# Designing a nanobody against a cupin

The target is a cupin from Alphaproteobacteria: MNIGTSILFENEKIRIWDFKLAQGQSTELHRHLHDYLFVYVTPDNELSITVPNGRDYVQRSPDGYVGYFELPETEDPQMTHMATNIGKGVHRQILVEFLETKKAYAD

The starting nanobody, numbered sequentially like the target: DVQLVESGGGLVQPGGSLRLSCAASESILSIPSAAWYRQGPGEQRELVAVIAGRSRIKYADSVKGRFTISRDNAKNMVYLLMSNLRPEDTAVYYCNRGINSPWGQGTQVTVSS

The predicted pose of the binder on its target:
């Protein structure tokens, strides 16, 4: 499952994604299966996060904002979601997946 | 990919109104997010309005208070009600719902006296 726009780098340990959303664009619904982090590289970000089996929210964050997530052993419904860029400009981030942490939730 | 088809454009006088429609192909029971964009001659396509998720709505500053986006999930339809139209609203209007969705042909709106 693609969690980004294009792969910038990959080896046995990590996969690094470039991730871009123009204004008004949404990702597909996606499920995270690895521990990951992201770094926002655009200013004044505003993302509406839709969580079908959880709680929707808005993420407002500046340039340089970092998120780091270690996935639980039991699948968390909040980690299956989609994002919509409701901000005033392009949203871009760099995502890193830690490939040795893959979870085997019900495939 | 889901095909989206825009309709409802036309020629209107300044101050007039139009309602644009965006029909999705069959088999979509719900449209989680959808947006309207517009593109004037020689210009980049710009966001006009977006419905994000269940109920979040955002408008471009230039149309706020004049345009209303809505949707009917049962019919897989998204609408843009445009009121108090101005000449600078003249553009081809497109609907789109996702990063990988193809653009349709759009519907022309021309605001001229």
């Amino acid at each position: 499952m693609n969690i980004g726009t294009s792969i910038l780098f990959e080896n046995e340990k990590i996969r690094i994604w470039d991730f871009k959303l123009a204004q008004g664009q949404s990702t597909e619904l996606h499920r995270h299966l690895h521990d990951y982090l992201f770094v926002y590289v655009t200013p004044d970000n505003e993302l509406s996060i839709t969580v079908p089996n959880g709680r929707d929210y808005v993420q407002r964050s500046p340039d340089g904002y970092v998120g780091y997530f270690e996935l639980p052993e039991t699948e968390d419904p909040q980690m299956t979601h989609m994002a919509t860029n409701i901000g005033k400009g392009v949203h871009r981030q760099i995502l890193v997946e830690f490939l040795e942490t893959k979870k085997a939730y019900a495939d | 990919d889901v095909q989206l088809v825009e309709s409802g454009g036309g020629l209107v006088q300044p101050g007039g109104s139009l309602r644009l429609s965006c029909a999705a192909s069959e088999s979509i029971l719900s449209i989680p997010s959808a947006a309207w964009y517009r593109q004037g001659p020689g210009e980049q396509r710009e966001l006009v309005a977006v419905i994000a998720g269940r109920s979040r709505i955002k408008y471009a500053d230039s149309v706020k208070g004049r345009f209303t986006i809505s949707r009917d999930n049962a019919k897989n339809m998204v609408y843009l009600l445009m009121s108090n139209l101005r000449p600078e609203d003249t553009a081809v209007y497109y609907c789109n719902r996702g990063i990988n969705s193809p653009w349709g042909q759009g519907t022309q709106v021309t605001v001229s006296s």

All structures and binding effects here are computed rather than measured, and may be mistaken.

## CDR3 and the CDR2 face

What is the expected effect on binding of the CDR3 swap I99→F?

Prediction: Essentially none, so the starting design stays. Both side chains rest on target L21, and both backbones hydrogen-bond to target S26. The ring also reaches target Q25, S26 and T27, but binder N100 loses its hydrogen bond to target E28, which may cancel the gain.

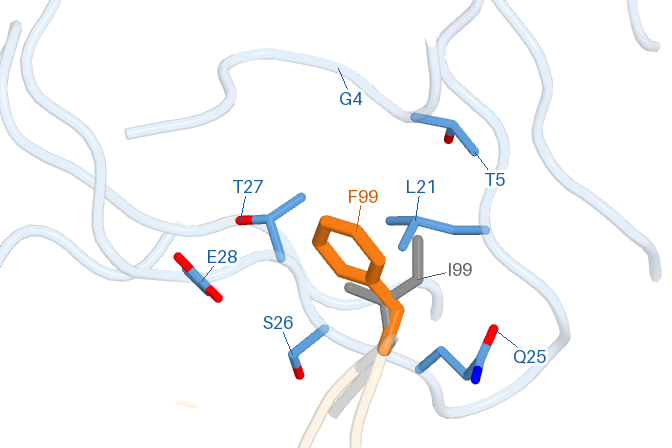
I99→F near target L21 and Q25 to E28, with the old side chain gray, the new one orange and target residues blue. Throughout, dashed lines are the polar contacts of just the one model drawn; the discussion ignores those that don't recur across predictions.

Is there any binding penalty from R56→Y and K58→R in CDR2, with G98→H in CDR3?

Prediction: Yes, a penalty. Binder R56 hydrogen-bonds to target S48 and lies against Y57 and V58; tyrosine trades these for target I86. Binder R58 keeps the salt bridge to target E46 but nears the like-charged target R60, while binder H98 settles against target E28. The lost bond and the repulsion are plausible costs, though neither is tested alone.

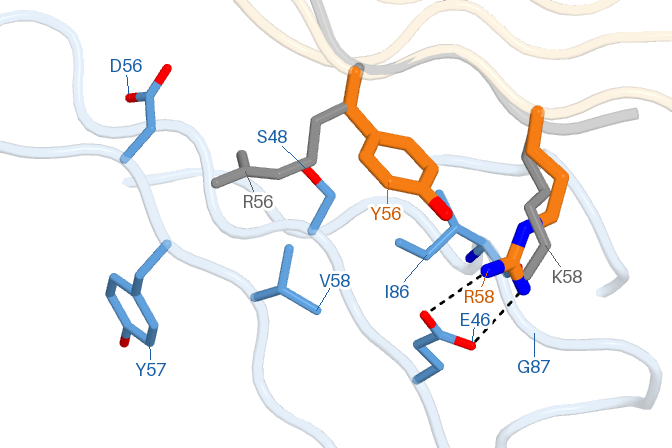
R56→Y and K58→R near target E46, S48, V58 and I86.

Does S33→G in CDR1, with V50→D and G53→D in CDR2, make the binder stickier?

Prediction: No, far less sticky, with no reliable bound arrangement. Glycine cannot make binder S33's hydrogen bond to target T84. The aspartates put charge where the binder meets target G24 and grazes target T50, and burying charge is generally costly.

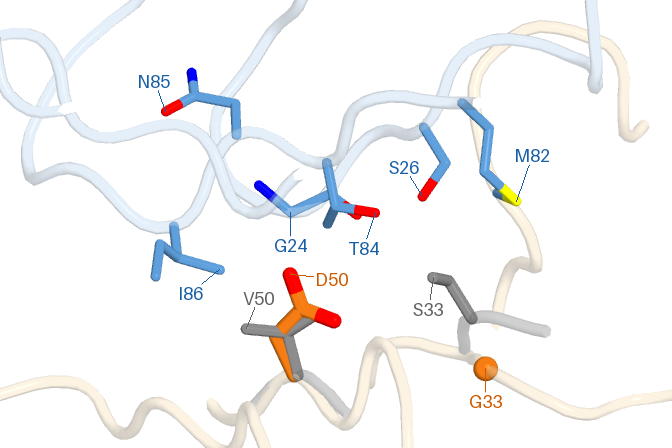
S33→G and V50→D near target G24 and T84, with the variant laid onto the earlier design's pose.

How should A52→T in CDR2, with I99→W and N100→L in CDR3, affect binding?

Prediction: It should weaken greatly, and the model finds no convincing complex. Larger side chains replace those touching target T84 and L21, and leucine cannot hydrogen-bond to target E28 as binder N100 does. Any of the three could contribute.

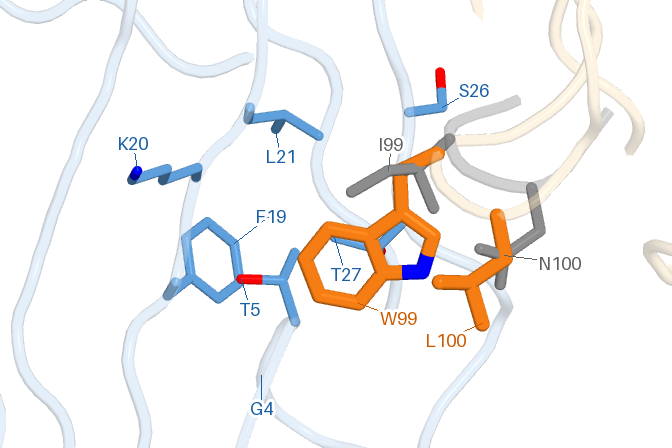
I99→W and N100→L near target F19, L21, S26 and T27.

Does A52→N alone carry a binding cost?

Prediction: Yes, a heavy one, leaving no dependable pose. Binder A52 sets its methyl group against T84 on a target strand. That spot probably has little room for a larger, polar side chain.

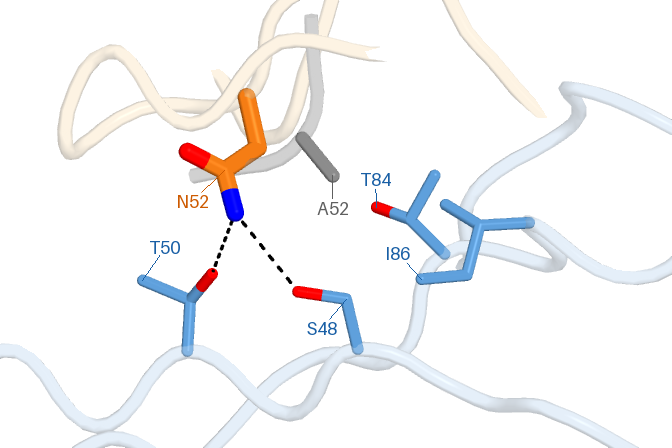
A52→N near target S48, T50, T84 and I86.

Do R56→K, G98→L and I99→L tighten the binder's hold?

Prediction: No, they loosen it. Binder L99 preserves isoleucine's contacts, binder L98 only brushes the target, and binder R97 gains a backbone bond to target S26. However, lysine loses the hydrogen bond to target S48 and approaches the positive target R60, and binder N100 lets go of target E28. These polar changes may explain the decline.

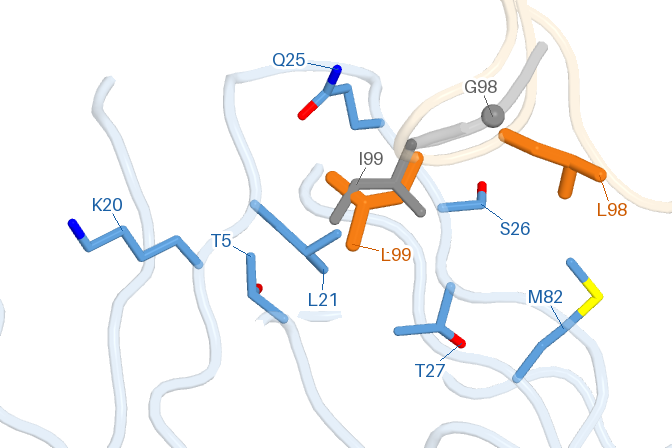
I99→L and G98→L near target L21, S26, T27 and M82.

## CDR1 and its neighbouring loops

What should P32→Y in CDR1 do to binding?

Prediction: It should enhance it, and this candidate becomes the best design so far. Proline touches only target M82, whereas tyrosine spans M82 and L29. The broad ring likely helps by covering more of this greasy patch.

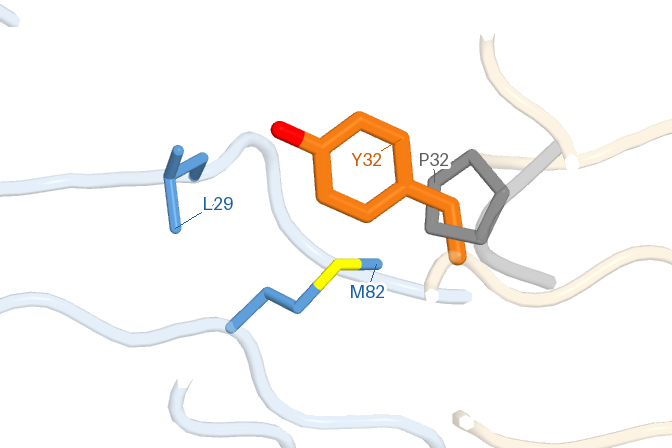
P32→Y beside target L29 and M82.

Is there a binding penalty for Y32→L, S33→V and I99→K?

Prediction: Yes, a severe one, with no trustworthy placement on the target. The ring over target L29 and M82 is gone, as is the serine hydroxyl, which by now bonds to target S26 and T84. Lysine also brings charge to the hydrophobic contact with target L21. Their shares cannot be separated.

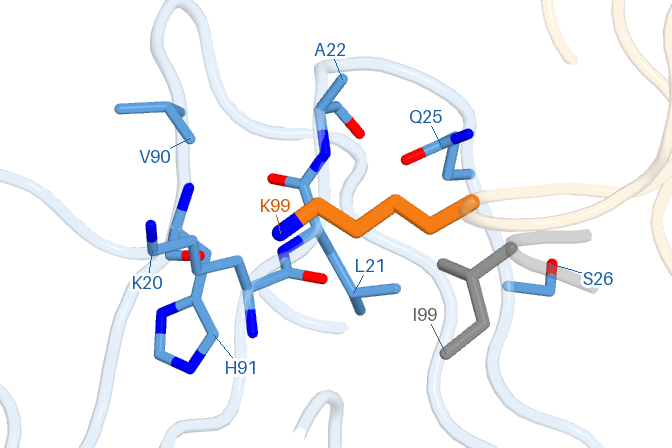
I99→K near target K20, L21, Q25 and S26, with the variant laid onto the earlier design's pose.

Is the binder stickier with S33→L and A35→Q in CDR1 and V50→I in CDR2?

Prediction: No, much less sticky, and its position becomes uncertain. All three swaps add bulk: position 33 faces target S26 and T84, while 35 and 50 face target G24. A glycine lets the binder come very close, so crowding is a reasonable guess.

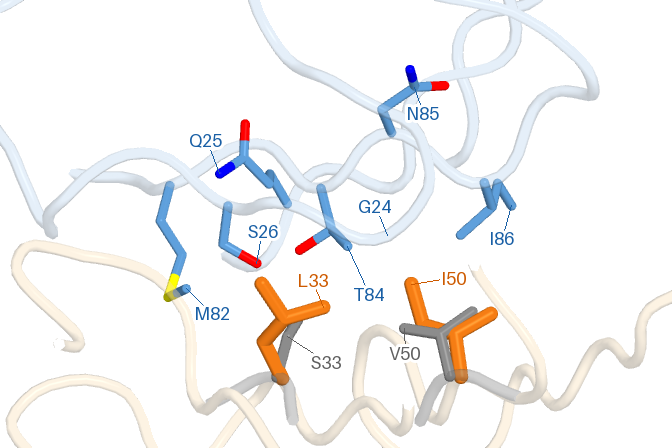
S33→L and V50→I near target G24, S26 and T84, with the variant laid onto the earlier design's pose.

What effect on binding is expected from A52→S, K58→G and the CDR3 swap R97→T?

Prediction: A steep decline, without a credible complex. The swaps remove two salt bridges, binder K58 to target E46 and binder R97 to target E28, and make the contact with target T84 more polar. The target's two acidic groups may need their positive partners.

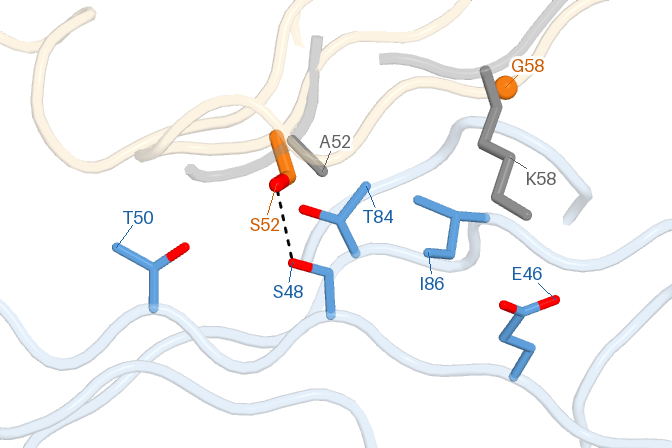
A52→S and K58→G near target E46, T84 and I86.

Does S33→A cost any binding?

Prediction: No, and it brings no bonus either, so serine stays. Alanine gives up the hydrogen bonds to target S26 and T84 and only skims them, while binder A35 settles onto target G24. Those bonds appear dispensable, so small size may matter more here than the hydroxyl.

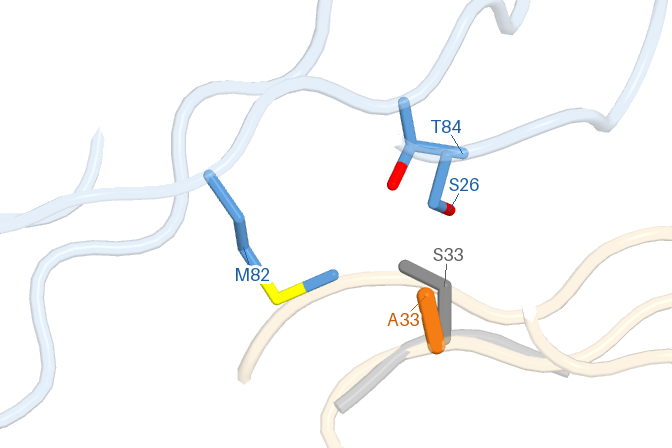
S33→A near target S26, M82 and T84.

Does the CDR1 swap I28→K make the binder stickier?

Prediction: No, about equally sticky, and the swap is dropped. Neither side chain has a lasting contact with the target, which probably explains the indifference. Binder D1 comes near the like-charged target E28, with no evident net cost.

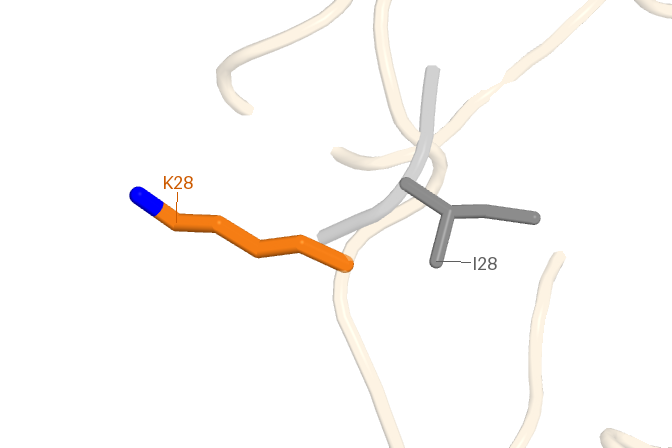
I28→K, with the old binder laid onto the new pose and no target residue close enough to draw.

## Across the three loops

How should binding respond to Y32→F and S33→V, with R54→S in CDR2?

Prediction: It should fall sharply, and no reliable pose emerges. Phenylalanine retains a ring, but valine adds a branch beside target T84. Serine gives up binder R54's salt bridge to target D56 and its hydrogen bond to the backbone of target P52. Crowding, lost pairing or both could be responsible.

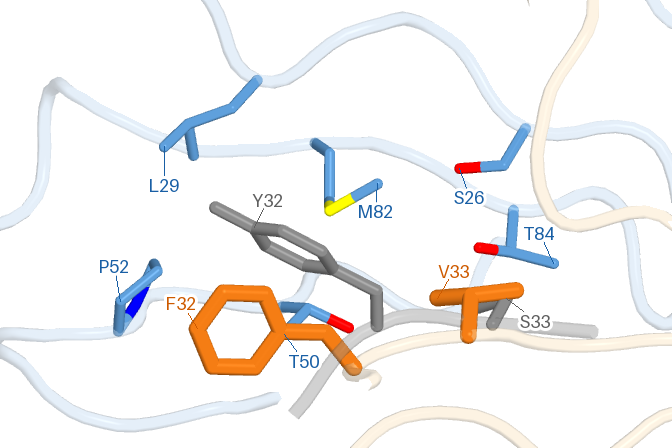
S33→V and Y32→F near target S26, L29, M82 and T84.

Is there any binding penalty from G98→P?

Prediction: Yes, a penalty. Both residues only graze the target around S26. With proline, however, binder S33 loses its bond to target S26, and binder framework residue Y37 stops resting on target G24. A stiffer CDR3 may shift how the nanobody sits.

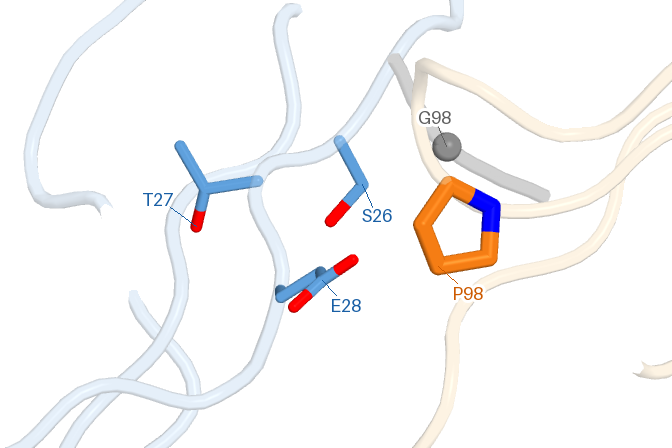
G98→P beside target S26, T27 and E28.

Does Y32→F on its own strengthen the hold?

Prediction: No, the hold is about the same, and tyrosine stays. Phenylalanine keeps target M82 and exchanges target L29 for T50. The ring seems to matter more than the hydroxyl, which also points to S33→V or R54→S in the earlier three-swap candidate.

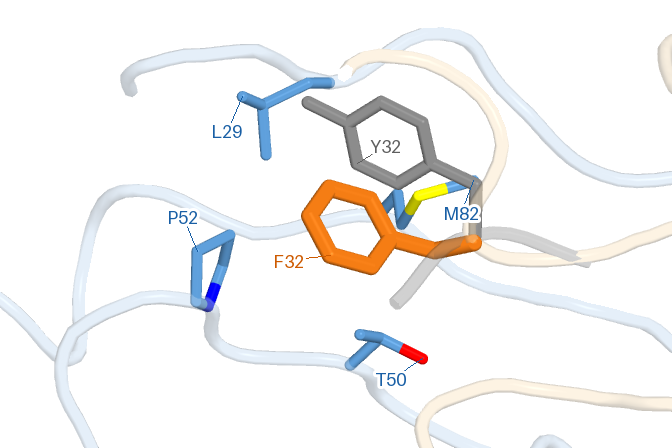
Y32→F near target L29, T50, P52 and M82.

What is expected of binding after Y32→I, S33→T and K58→F?

Prediction: A large drop, with no well-defined complex. Isoleucine removes the ring from target M82, threonine adds a branch near target T84, and phenylalanine cannot pair with target E46. No one swap can be singled out.

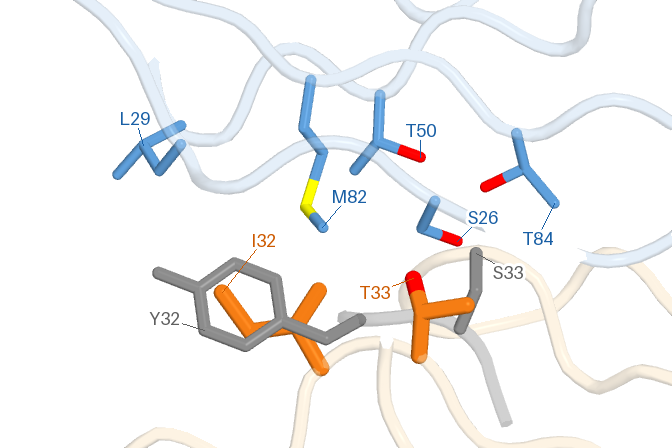
S33→T and Y32→I near target S26, L29, M82 and T84.

Does A52→T alone carry a binding penalty?

Prediction: Yes, it does. Threonine loses alanine's fit against target T84 and merely brushes target S48. Binder Y32 gains a hydrogen bond to target E28 and binder R54 leans on target D56, but these do not compensate. As with asparagine, a larger polar group seems ill suited here.

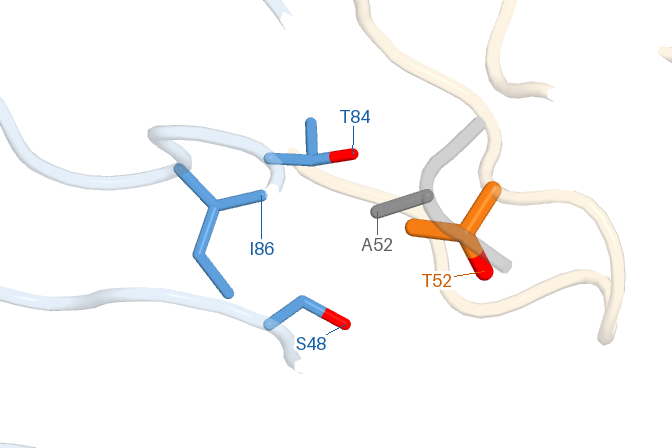
A52→T near target S48, T84 and I86.

Do S30→R and S33→A in CDR1, with R56→T in CDR2, make the binder stickier?

Prediction: Yes, stickier, and all three swaps are kept. Binder R56 has been lying on target V58 and I86; threonine keeps I86 and both touches and hydrogen-bonds to target S48. Binder R54 adds a backbone bond to target D56, and binder A35 meets target G24. Position 30 makes no steady contact before or after, and S33→A alone changes little, so R56→T is a plausible but unproven source of the gain.

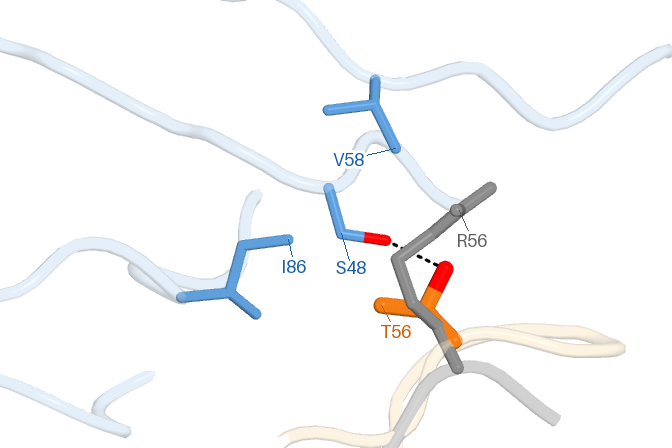
R56→T near target S48, V58 and I86.

## The interface as a whole

The best design overall carries S30→R, P32→Y, S33→A and R56→T. It is predicted to bind far better than the starting nanobody, with moderate confidence in the modelled interface.

Its sequence: DVQLVESGGGLVQPGGSLRLSCAASESILRIYAAAWYRQGPGEQRELVAVIAGRSTIKYADSVKGRFTISRDNAKNMVYLLMSNLRPEDTAVYYCNRGINSPWGQGTQVTVSS

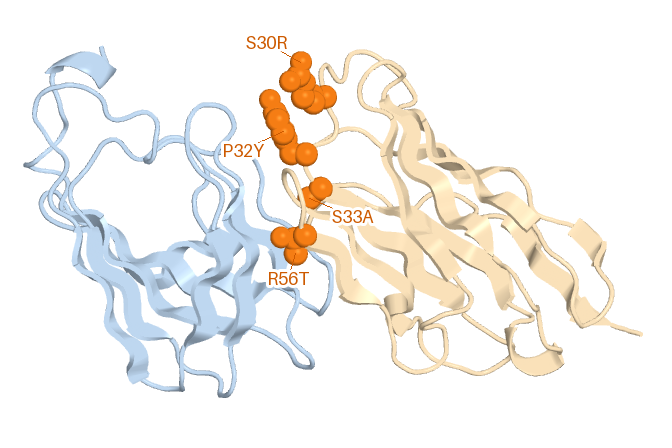
The whole final complex, with the target pale blue, the binder pale orange and side chains that differ from the start as orange spheres.

The predictions favor an aromatic ring at binder position 32, over target M82, with small residues nearby: alanine or serine at 33, and alanine at 52 against target T84. Binder A35, Y37, L47 and V50 cradle target G24, with Y37 hydrogen-bonding to that loop's backbone.

In CDR2, the favored design has T56 bonding to target S48, and positive side chains at 54 and 58 pairing with target D56 and E46. In CDR3, it has glycine at 98, a hydrophobic residue at 99 on target L21 with its backbone bonded to target S26, and N100 bonding to target E28.

The clearest things to avoid, on these predictions, are asparagine or threonine at binder position 52 and proline at 98. Bulk at 33, bulk or charge against target G24, and loss of the salt bridges also look unfavorable, though that evidence comes only from combined swaps.